User: Which surface does my minibinder cover on ApaG, the Co2+/Mg2+ efflux protein from a Myxococcales bacterium?

Target: MSRRQHGILVTARAQYIPEQSDPAQHRWFFAYRVRILNQGHFPAKVLRRHWVISNGRGEVEEIEGEGVIGATPWLPPTAAFEYTSFCPLPTPNGMMRGGLSLVRDDGQEFQVEIPAFELVSSEELLQ

Starting binder: RNEGSESEKERRFILGAFRIIFRDWRKQGQEPSDEDFLESVLRDHPFFRPYRDELREVMREEQ

Predicted starting complex, target first:
């Protein structure tokens, strides 16, 4: 799923990692990959991220933090930044959605959405 | 909360999670210093902080 806003294209997807999971202890581990591409004509710097995470029981968690995976990447036109992080859930399925805060050279801050993507496990397919 | 064997499972979880994101970080041609990357992850994941030295070892092993 991708979304382009202010010349910034964001895509995100998840993958279940069974060897990092422990379903007997209600822990399902997902890795997720985000790609941020500046298709605009001006540079931008990623400052903060915001995630809304829901699990299979309808419980919701919100996470905010500075940077993405510890970085505040500066993206000139045509540049991309891609990273992987993780999301453990107490249920075998869930969903993430969110947003990024960025800033232009002139100090203007703006927001772009990260489209919702599903976190889906399939434990029997891994045997 | 259980501490003994749960602490060992927590350790394995933390080291495994870190290894996954570190491998990906290096693969993308991004080259922060190992210490800068580690400190950024520890800032974002406070539960990882007691494992700082072991996480350094993970990065060394992945070199």
């Amino acid at each position: 799923m991708s979304r382009r806003q202010h010349g910034i294209l964001v895509t995100a997807r998840a993958q279940y990692i069974p060897e990092q999971s422990d379903p007997a202890q209600h822990r399902w581990f997902f890795a997720y990959r985000v790609r941020i591409l500046n298709q605009g004509h001006f540079p931008a710097k990623v400052l903060r991220r915001h995630w809304v995470i829901s699990n299979g029981r309808g419980e919701v968690e919100e996470i905010e933090g500075e940077g993405v995976i510890g970085a505040t990447p500066w993206l000139p036109p045509t540049a991309a930044f891609e990273y992987t992080s993780f999301c453990p859930l107490p249920t075998p399925n869930g969903m993430m959605r969110g947003g990024l805060s960025l800033v232009r050279d002139d100090g203007q801050e703006f927001q772009v959405e990260i489209p919702a993507f599903e976190l889906v496990s399939s434990e029997e397919l891994l045997q | 909360r259980n501490e003994g064997s749960e602490s060992e499972k927590e350790r394995r979880f933390i080291l495994g999670a870190f290894r996954i994101i570190f491998r990906d970080w290096r693969k993308q041609g991004q080259e922060p210093s190992d210490e800068d990357f580690l400190e950024s992850v520890l800032r974002d994941h406070p539960f990882f902080r007691p494992y700082r030295d072991e996480l350094r070892e993970v990065m060394r092993e992945e070199q």

Advisor: Two binder helices cover a patch of strands and loops, with the target's Phe29, Ile69 and Phe86 providing nonpolar surface. All structures and binding outcomes here are computed, not measured, and may be mistaken. Each mutant is built on and compared with the reference, the best design so far. Residues belong to the binder unless assigned to the target.

User: Is the interaction likely to be reinforced by tyrosine in place of Gln28 and tryptophan in place of Asp44?

Advisor: No, likely undermined. Gln28 hydrogen-bonds to the backbone of target Glu82, and Asp44 grazes target Arg49. The rings may be too bulky, but the mutant cannot be placed reliably.

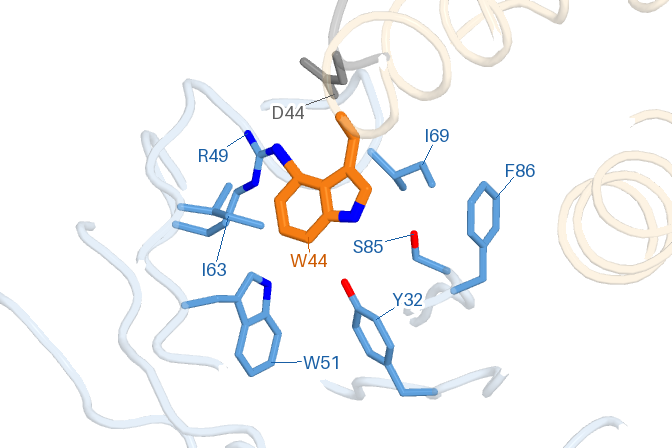
Tryptophan in place of Asp44 near target Arg49 and Trp51, with the old side chain gray, the new orange and the target blue. Dashes in these pictures mark polar contacts in a single prediction; some don't hold up in repeat predictions, and the text doesn't count them.

User: Would valine in place of both Phe13 and Phe37 compromise the binder's hold?

Advisor: Yes, probably severely. Phe13 rests against target Arg27, Phe29 and Pro88, and Phe37 against target Ile69. The new arrangement is uncertain, but valine may be too short to reach them.

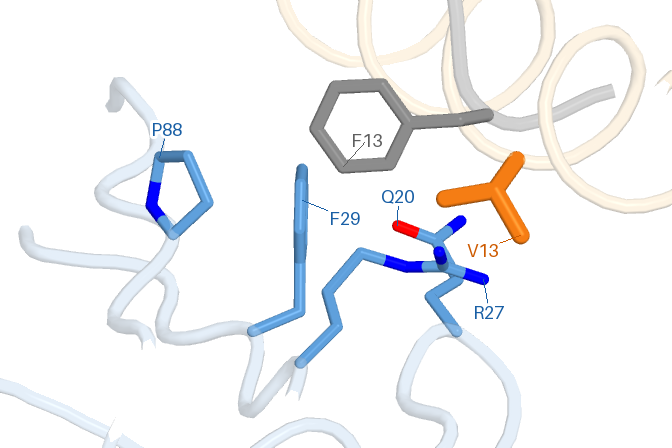
Valine in place of Phe13, near target Arg27, Phe29 and Pro88.

User: Should glycine in place of Ala17 with glutamate in place of Asp44 be avoided?

Advisor: Yes, predicted binding drops. Glycine removes the methyl that meets target Phe29 and Phe86 and may loosen the helix. No dependable structure emerges, and either substitution could be responsible.

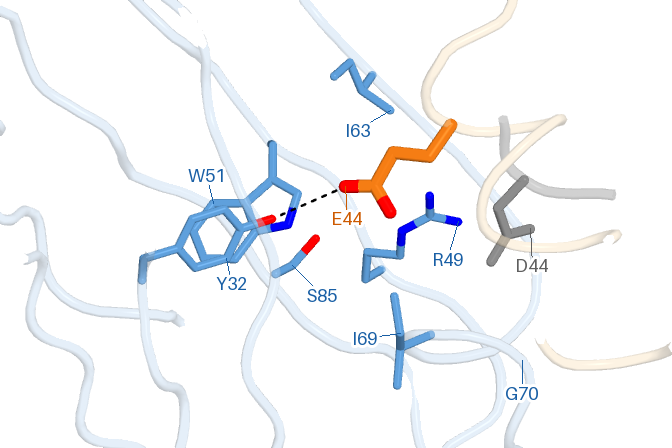
Glutamate in place of Asp44, near target Arg49 and Ile63.

User: True or false: leucine in place of Ile20 with valine in place of Ile21 would outperform the reference.

Advisor: False, it is predicted to underperform. Ile20 contacts target Gln20 and Phe29, while Ile21 contacts target Ile69, Ser85 and Phe86. Both positions stay nonpolar, so shape may matter, though the new contacts are unclear.

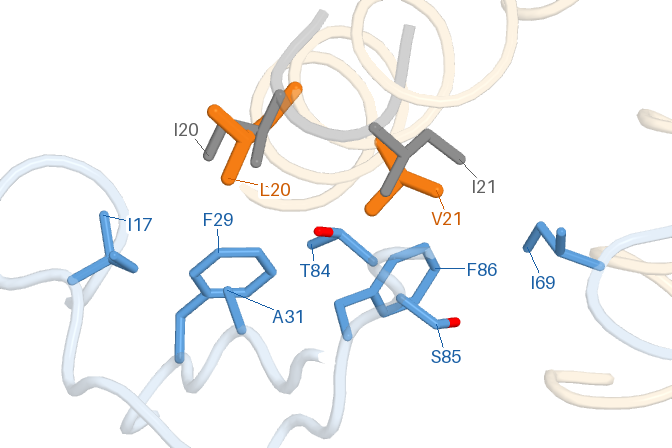
Leucine in place of Ile20 and valine in place of Ile21, near target Phe29 and Phe86.

User: Should the mutant with asparagine in place of Ser40 bind worse than the reference?

Advisor: Yes, worse in the prediction. Ser40 sits against target Gly70 and hydrogen-bonds to its backbone. A larger amide may not fit there, although its placement is unresolved.

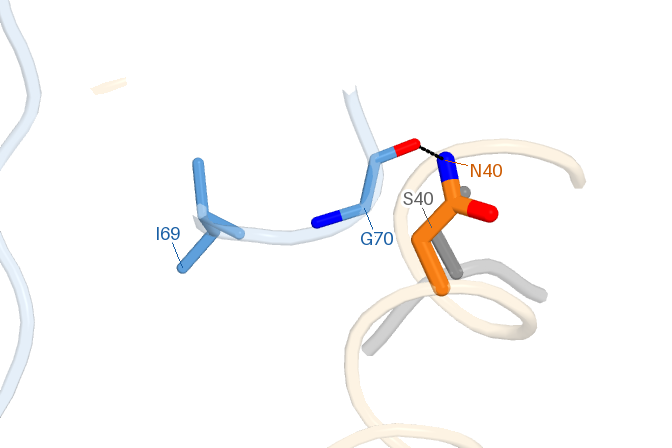
Asparagine in place of Ser40, near target Ile69 and Gly70.

User: Is asparagine in place of Arg12 with methionine in place of Phe37 likely to hurt the interaction?

Advisor: No, it is expected to help, and this mutant becomes the reference. Position 12 still skims target Gln20 and position 37 still meets target Ile69, which explains little. Elsewhere, Glu10 gains a salt bridge to target Arg27, while Pro32 and Val41 reach target Gly70 and Phe86, respectively. The binder may settle differently.

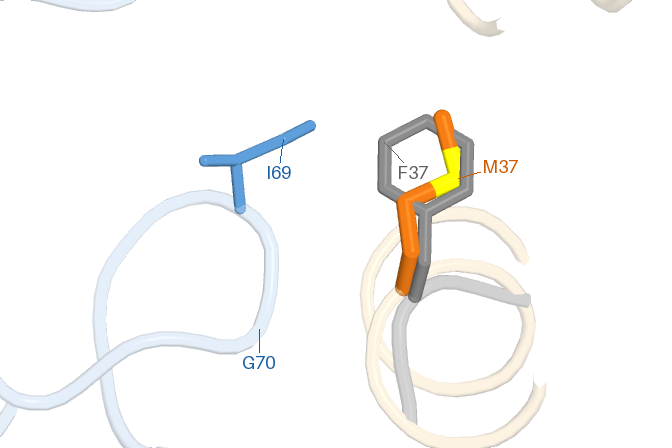
Methionine in place of Phe37, near target Ile69 and Gly70, with the old binder overlaid on the new pose.

User: Is binding likely to be reinforced by asparagine in place of Gln30 and glutamate in place of Asp44?

Advisor: No, likely undermined. The shorter Asn30 nearly loses target Phe81. Glu44 keeps the reference's salt bridge to target Arg49 but loses target Ile63, suggesting charge alone is insufficient. Glu10's salt bridge and Arg43's hydrogen bond to the backbone of target Glu64 also disappear.

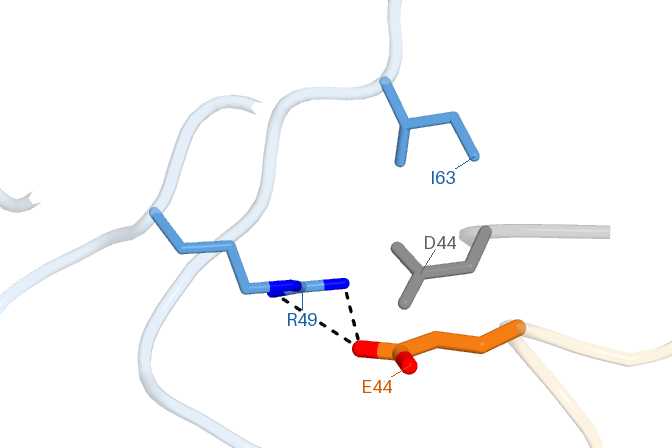
Glutamate in place of Asp44, beside target Arg49 and Ile63.

User: Would histidine in place of Lys9 and tyrosine in place of Trp25 compromise the hold?

Advisor: Yes, they likely would. Position 9 trades packing against target Gln25 for a hydrogen bond to target Asp22. Position 25 loses its faint contact with target Ile69, and Glu10 loses its salt bridge, perhaps outweighing the new bond.

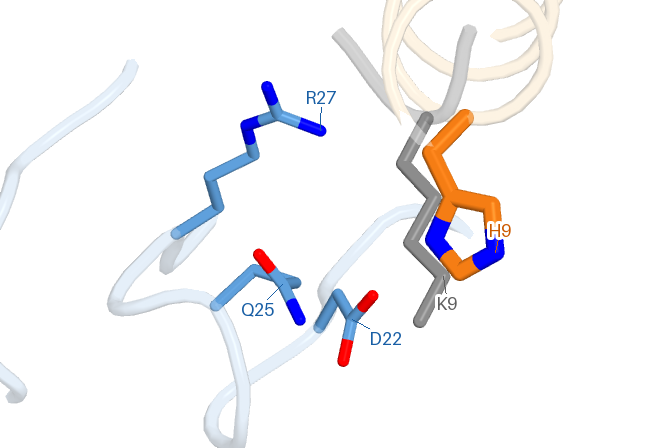
Histidine in place of Lys9, near target Asp22 and Gln25.

User: Should tyrosine in place of Phe13 with phenylalanine in place of Gln30 be avoided?

Advisor: Yes, modelled binding falls. Tyr13 keeps the ring's packing, but a backbone hydrogen bond with target Gln20 becomes a simple contact. Phe30 retains target Phe81 and adds target Ala71, so touching more residues need not help.

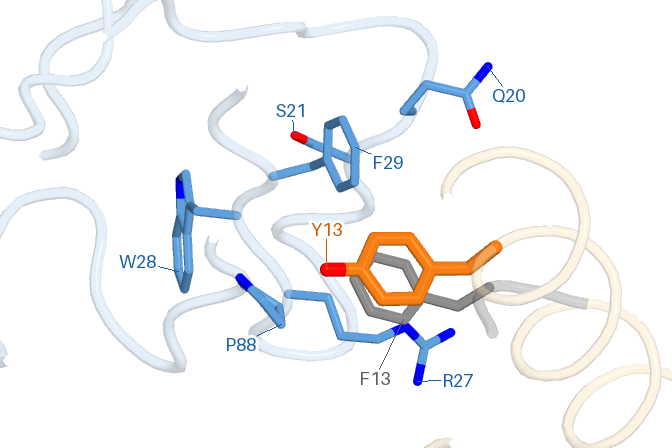
Tyrosine in place of Phe13, near target Gln20, Phe29 and Pro88.

User: True or false: lysine in place of Phe13 with isoleucine in place of Met37 would outperform the reference.

Advisor: False, it is predicted to fall far behind, with no trustworthy structure. Lysine brings a charge where a ring lies against target Arg27, Phe29 and Pro88, and branched isoleucine may fit target Ile69 less well.

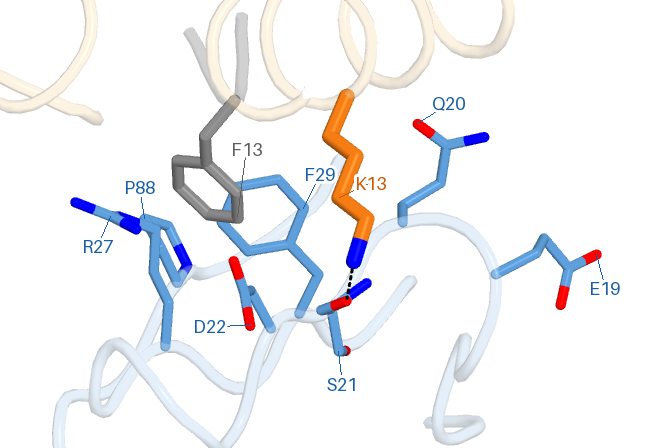
Lysine in place of Phe13, near target Arg27 and Phe29.

User: Should the mutant with lysine in place of Arg43 and tyrosine in place of Asp44 bind worse?

Advisor: Yes, far worse by prediction. Tyrosine cannot reproduce Asp44's salt bridge to target Arg49, and lysine might miss Arg43's bond to target Glu64. Without a reliable structure, both explanations are tentative.

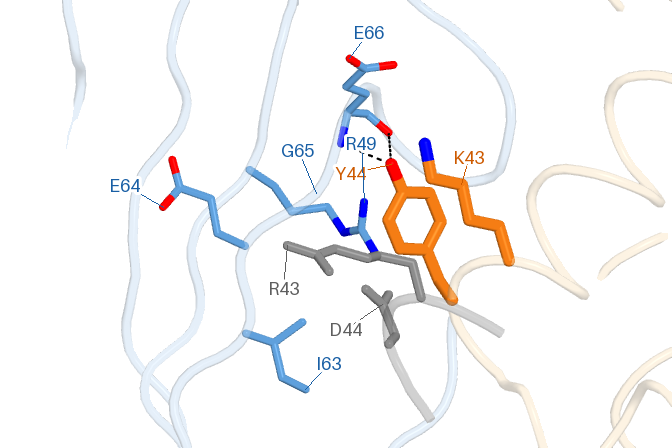
Lysine in place of Arg43 and tyrosine in place of Asp44, near target Arg49 and Glu64.

User: Is asparagine in place of Ser40 likely to hurt the current reference?

Advisor: Yes, it likely hurts badly. Here Ser40 touches target Ile69 and makes hydrogen bonds, both involving backbone, with target Arg49 and Gly70. The mutant's position is again uncertain, but a second setback suggests a tight space suited to serine.

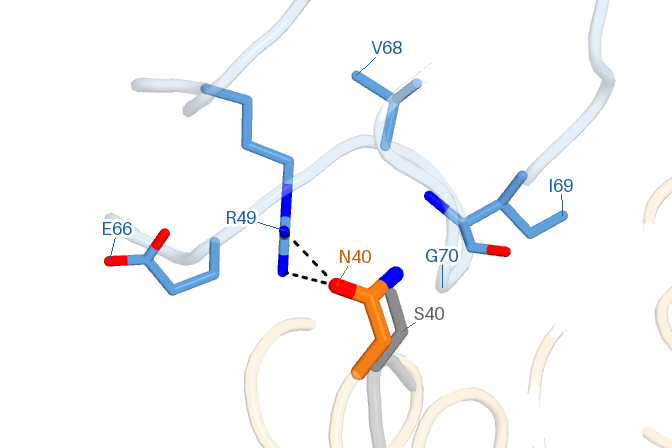
Asparagine in place of Ser40, near target Arg49, Ile69 and Gly70.

User: Is the interaction likely to be reinforced by histidine in place of Arg43 and asparagine in place of Asp44?

Advisor: No, likely greatly undermined. Asparagine keeps aspartate's size but removes the charge facing target Arg49, and histidine may not bond to target Glu64. The new contacts cannot be established.

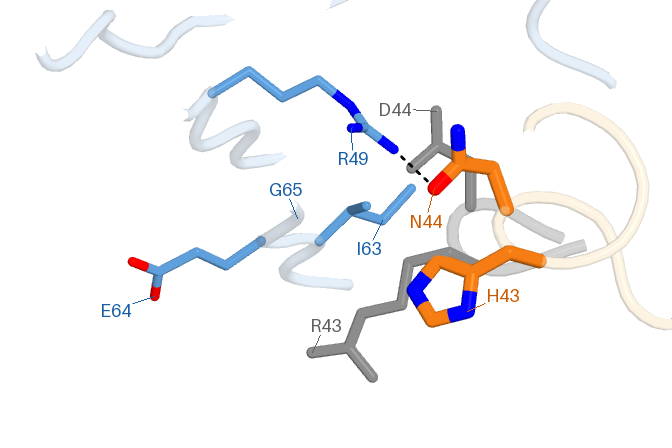
Histidine in place of Arg43 and asparagine in place of Asp44, near target Arg49 and Glu64.

User: Would serine in place of Ala17 compromise the hold?

Advisor: Unlikely; the hold would probably tighten, making this the reference. Ser17 keeps target Phe29, adds target Phe86 and hydrogen-bonds to target Gln20, although Glu10's salt bridge goes. Serine seems small enough to fit while offering a hydroxyl.

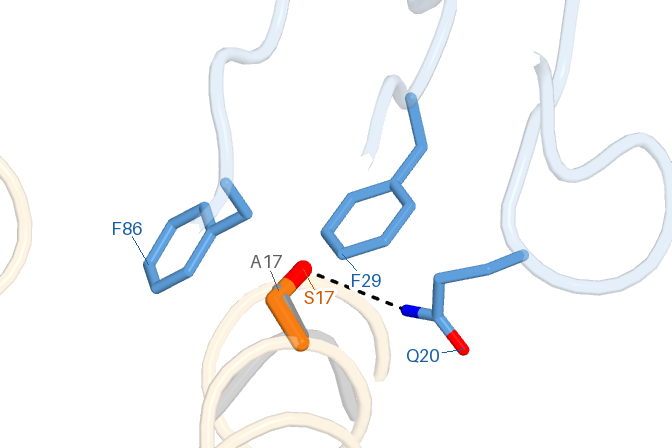
Serine in place of Ala17, near target Gln20, Phe29 and Phe86.

User: Should valine in place of both Lys9 and Pro32 be avoided?

Advisor: Yes, computed binding drops. Position 9 still meets target Gln25, and position 32 target Gly70 and Ala71. Ser40 gains a hydrogen bond to target Arg49 while Gln28 loses one to target Arg33, leaving no clear explanation.

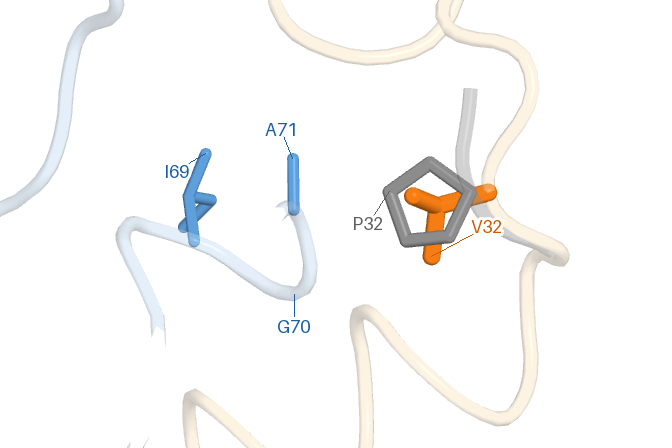
Valine in place of Pro32, near target Gly70 and Ala71.

User: True or false: phenylalanine in place of Ile20 with histidine in place of Gln30 would outperform the reference.

Advisor: True, by a wide predicted margin, and both carry forward. Phe20 keeps target Gln20 and Phe29 and reaches target Ile17. Whereas Gln30 only brushes the target, His30 lies against target Ile69, Phe81 and Tyr83. Trp25 also gains a hydrogen bond to the backbone of target Thr84.

Together, the rings seem to cover enough nonpolar surface to outweigh losing Asp24's salt bridge to target Arg33 and the hydrogen bonds from Phe13 and Ser17 to target Gln20.

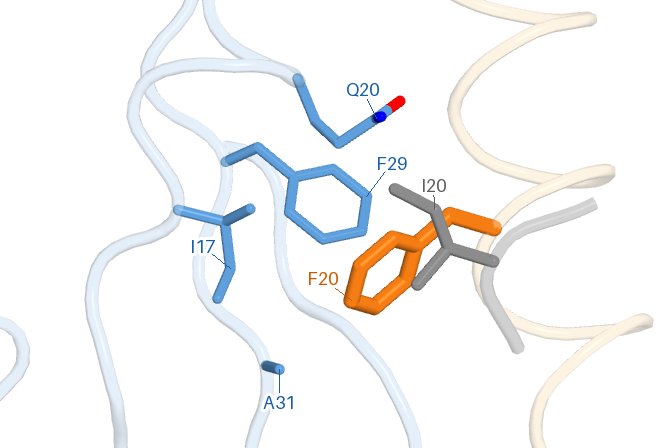
Phenylalanine in place of Ile20, near target Ile17, Gln20 and Phe29.

User: Should the mutant with glutamine in place of Asp24 and leucine in place of Met37 bind worse?

Advisor: No, predicted binding is about the same, so the reference stays. Position 24 gives up marginal contacts with target Arg33 and Thr84. Leu37 meets target Ile69 more fully and Gln28 hydrogen-bonds to target Thr84, possibly compensating.

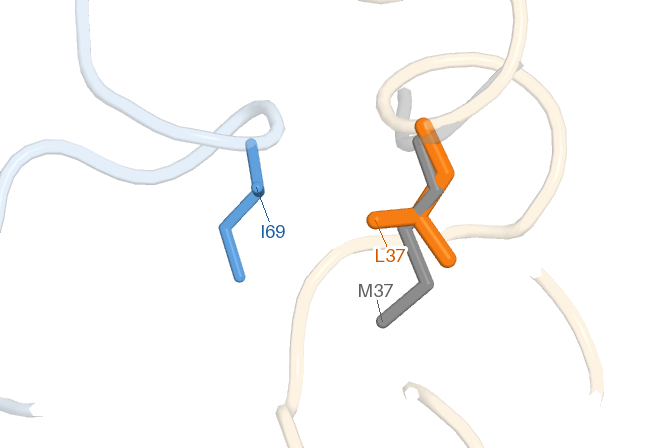
Leucine in place of Met37, near target Ile69.

User: Is methionine in place of Ile21 with arginine in place of His30 likely to hurt the interaction?

Advisor: Yes, it likely hurts a great deal. Met21 keeps target Ser85 and Phe86 and exchanges target Thr84 for target Ile69. Flexible, charged Arg30 loses all of histidine's packing, a plausible cost that Asp24's renewed bonds to target Arg33 and Thr84 do not offset.

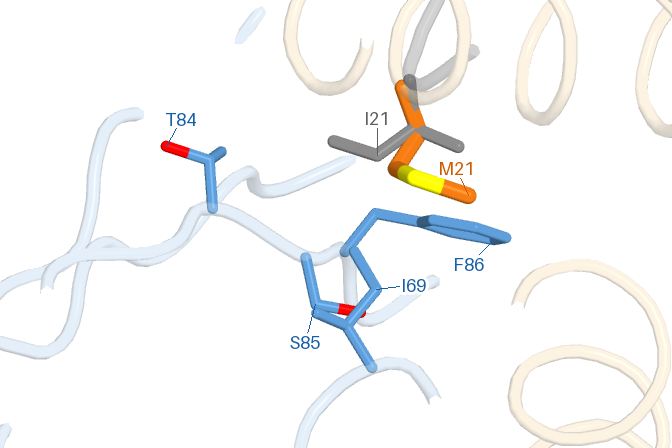
Methionine in place of Ile21, near target Ile69, Ser85 and Phe86.

User: Is binding likely to be reinforced by asparagine in place of Arg43?

Advisor: No, likely left as is, and the reference stands. Asn43 preserves the hydrogen bond to the backbone of target Glu64, suggesting that positive charge is dispensable here. Ser17 loses contact with target Phe86 at no evident cost.

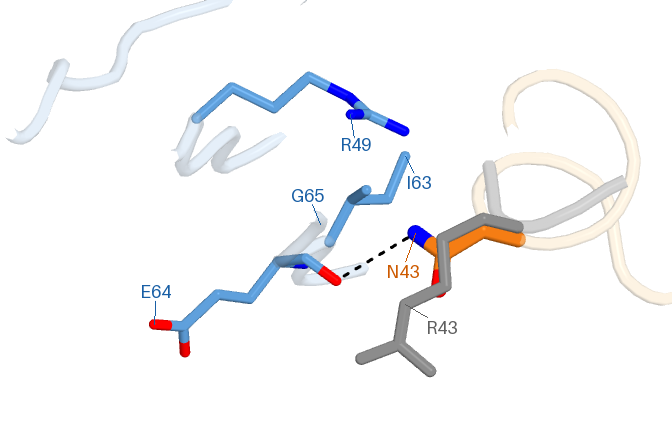
Asparagine in place of Arg43, near target Glu64.

User: Which design comes out best overall?

Advisor: The one carrying Asn12, Ser17, Phe20, His30 and Met37. It has a confidently modelled interface and is predicted to bind far better than the start: RNEGSESEKERNFILGSFRFIFRDWRKQGHEPSDEDMLESVLRDHPFFRPYRDELREVMREEQ

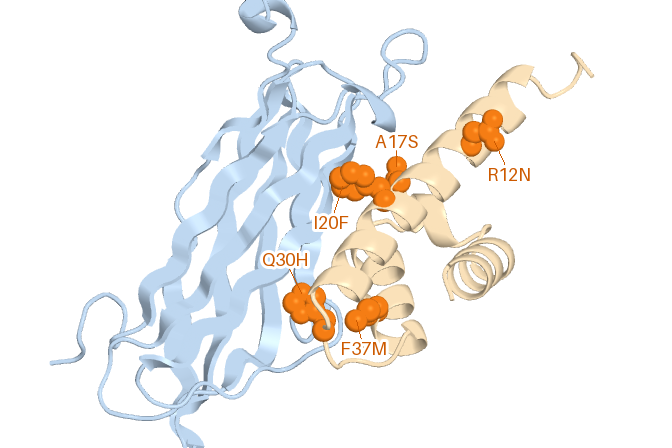
The final complex, with the target pale blue, the binder pale orange and side chains that differ from the start as orange spheres.

User: What does this target want from a binder?

Advisor: The predictions favor nonpolar coverage of target Phe29 and Phe86 by Phe13, Phe20 and Ile21, with a small serine at 17. They favor His30 against target Ile69, Phe81 and Tyr83, although its gain cannot be separated from Phe20's. On the second helix they favor methionine or perhaps leucine at 37, serine at 40, a hydrogen-bond donor such as arginine or asparagine at 43, and aspartate at 44 facing target Arg49.

They disfavor asparagine at 40 most directly. From paired substitutions, they also argue against replacing Phe13, Ile21 or Asp44, and against glycine at 17 or arginine at 30.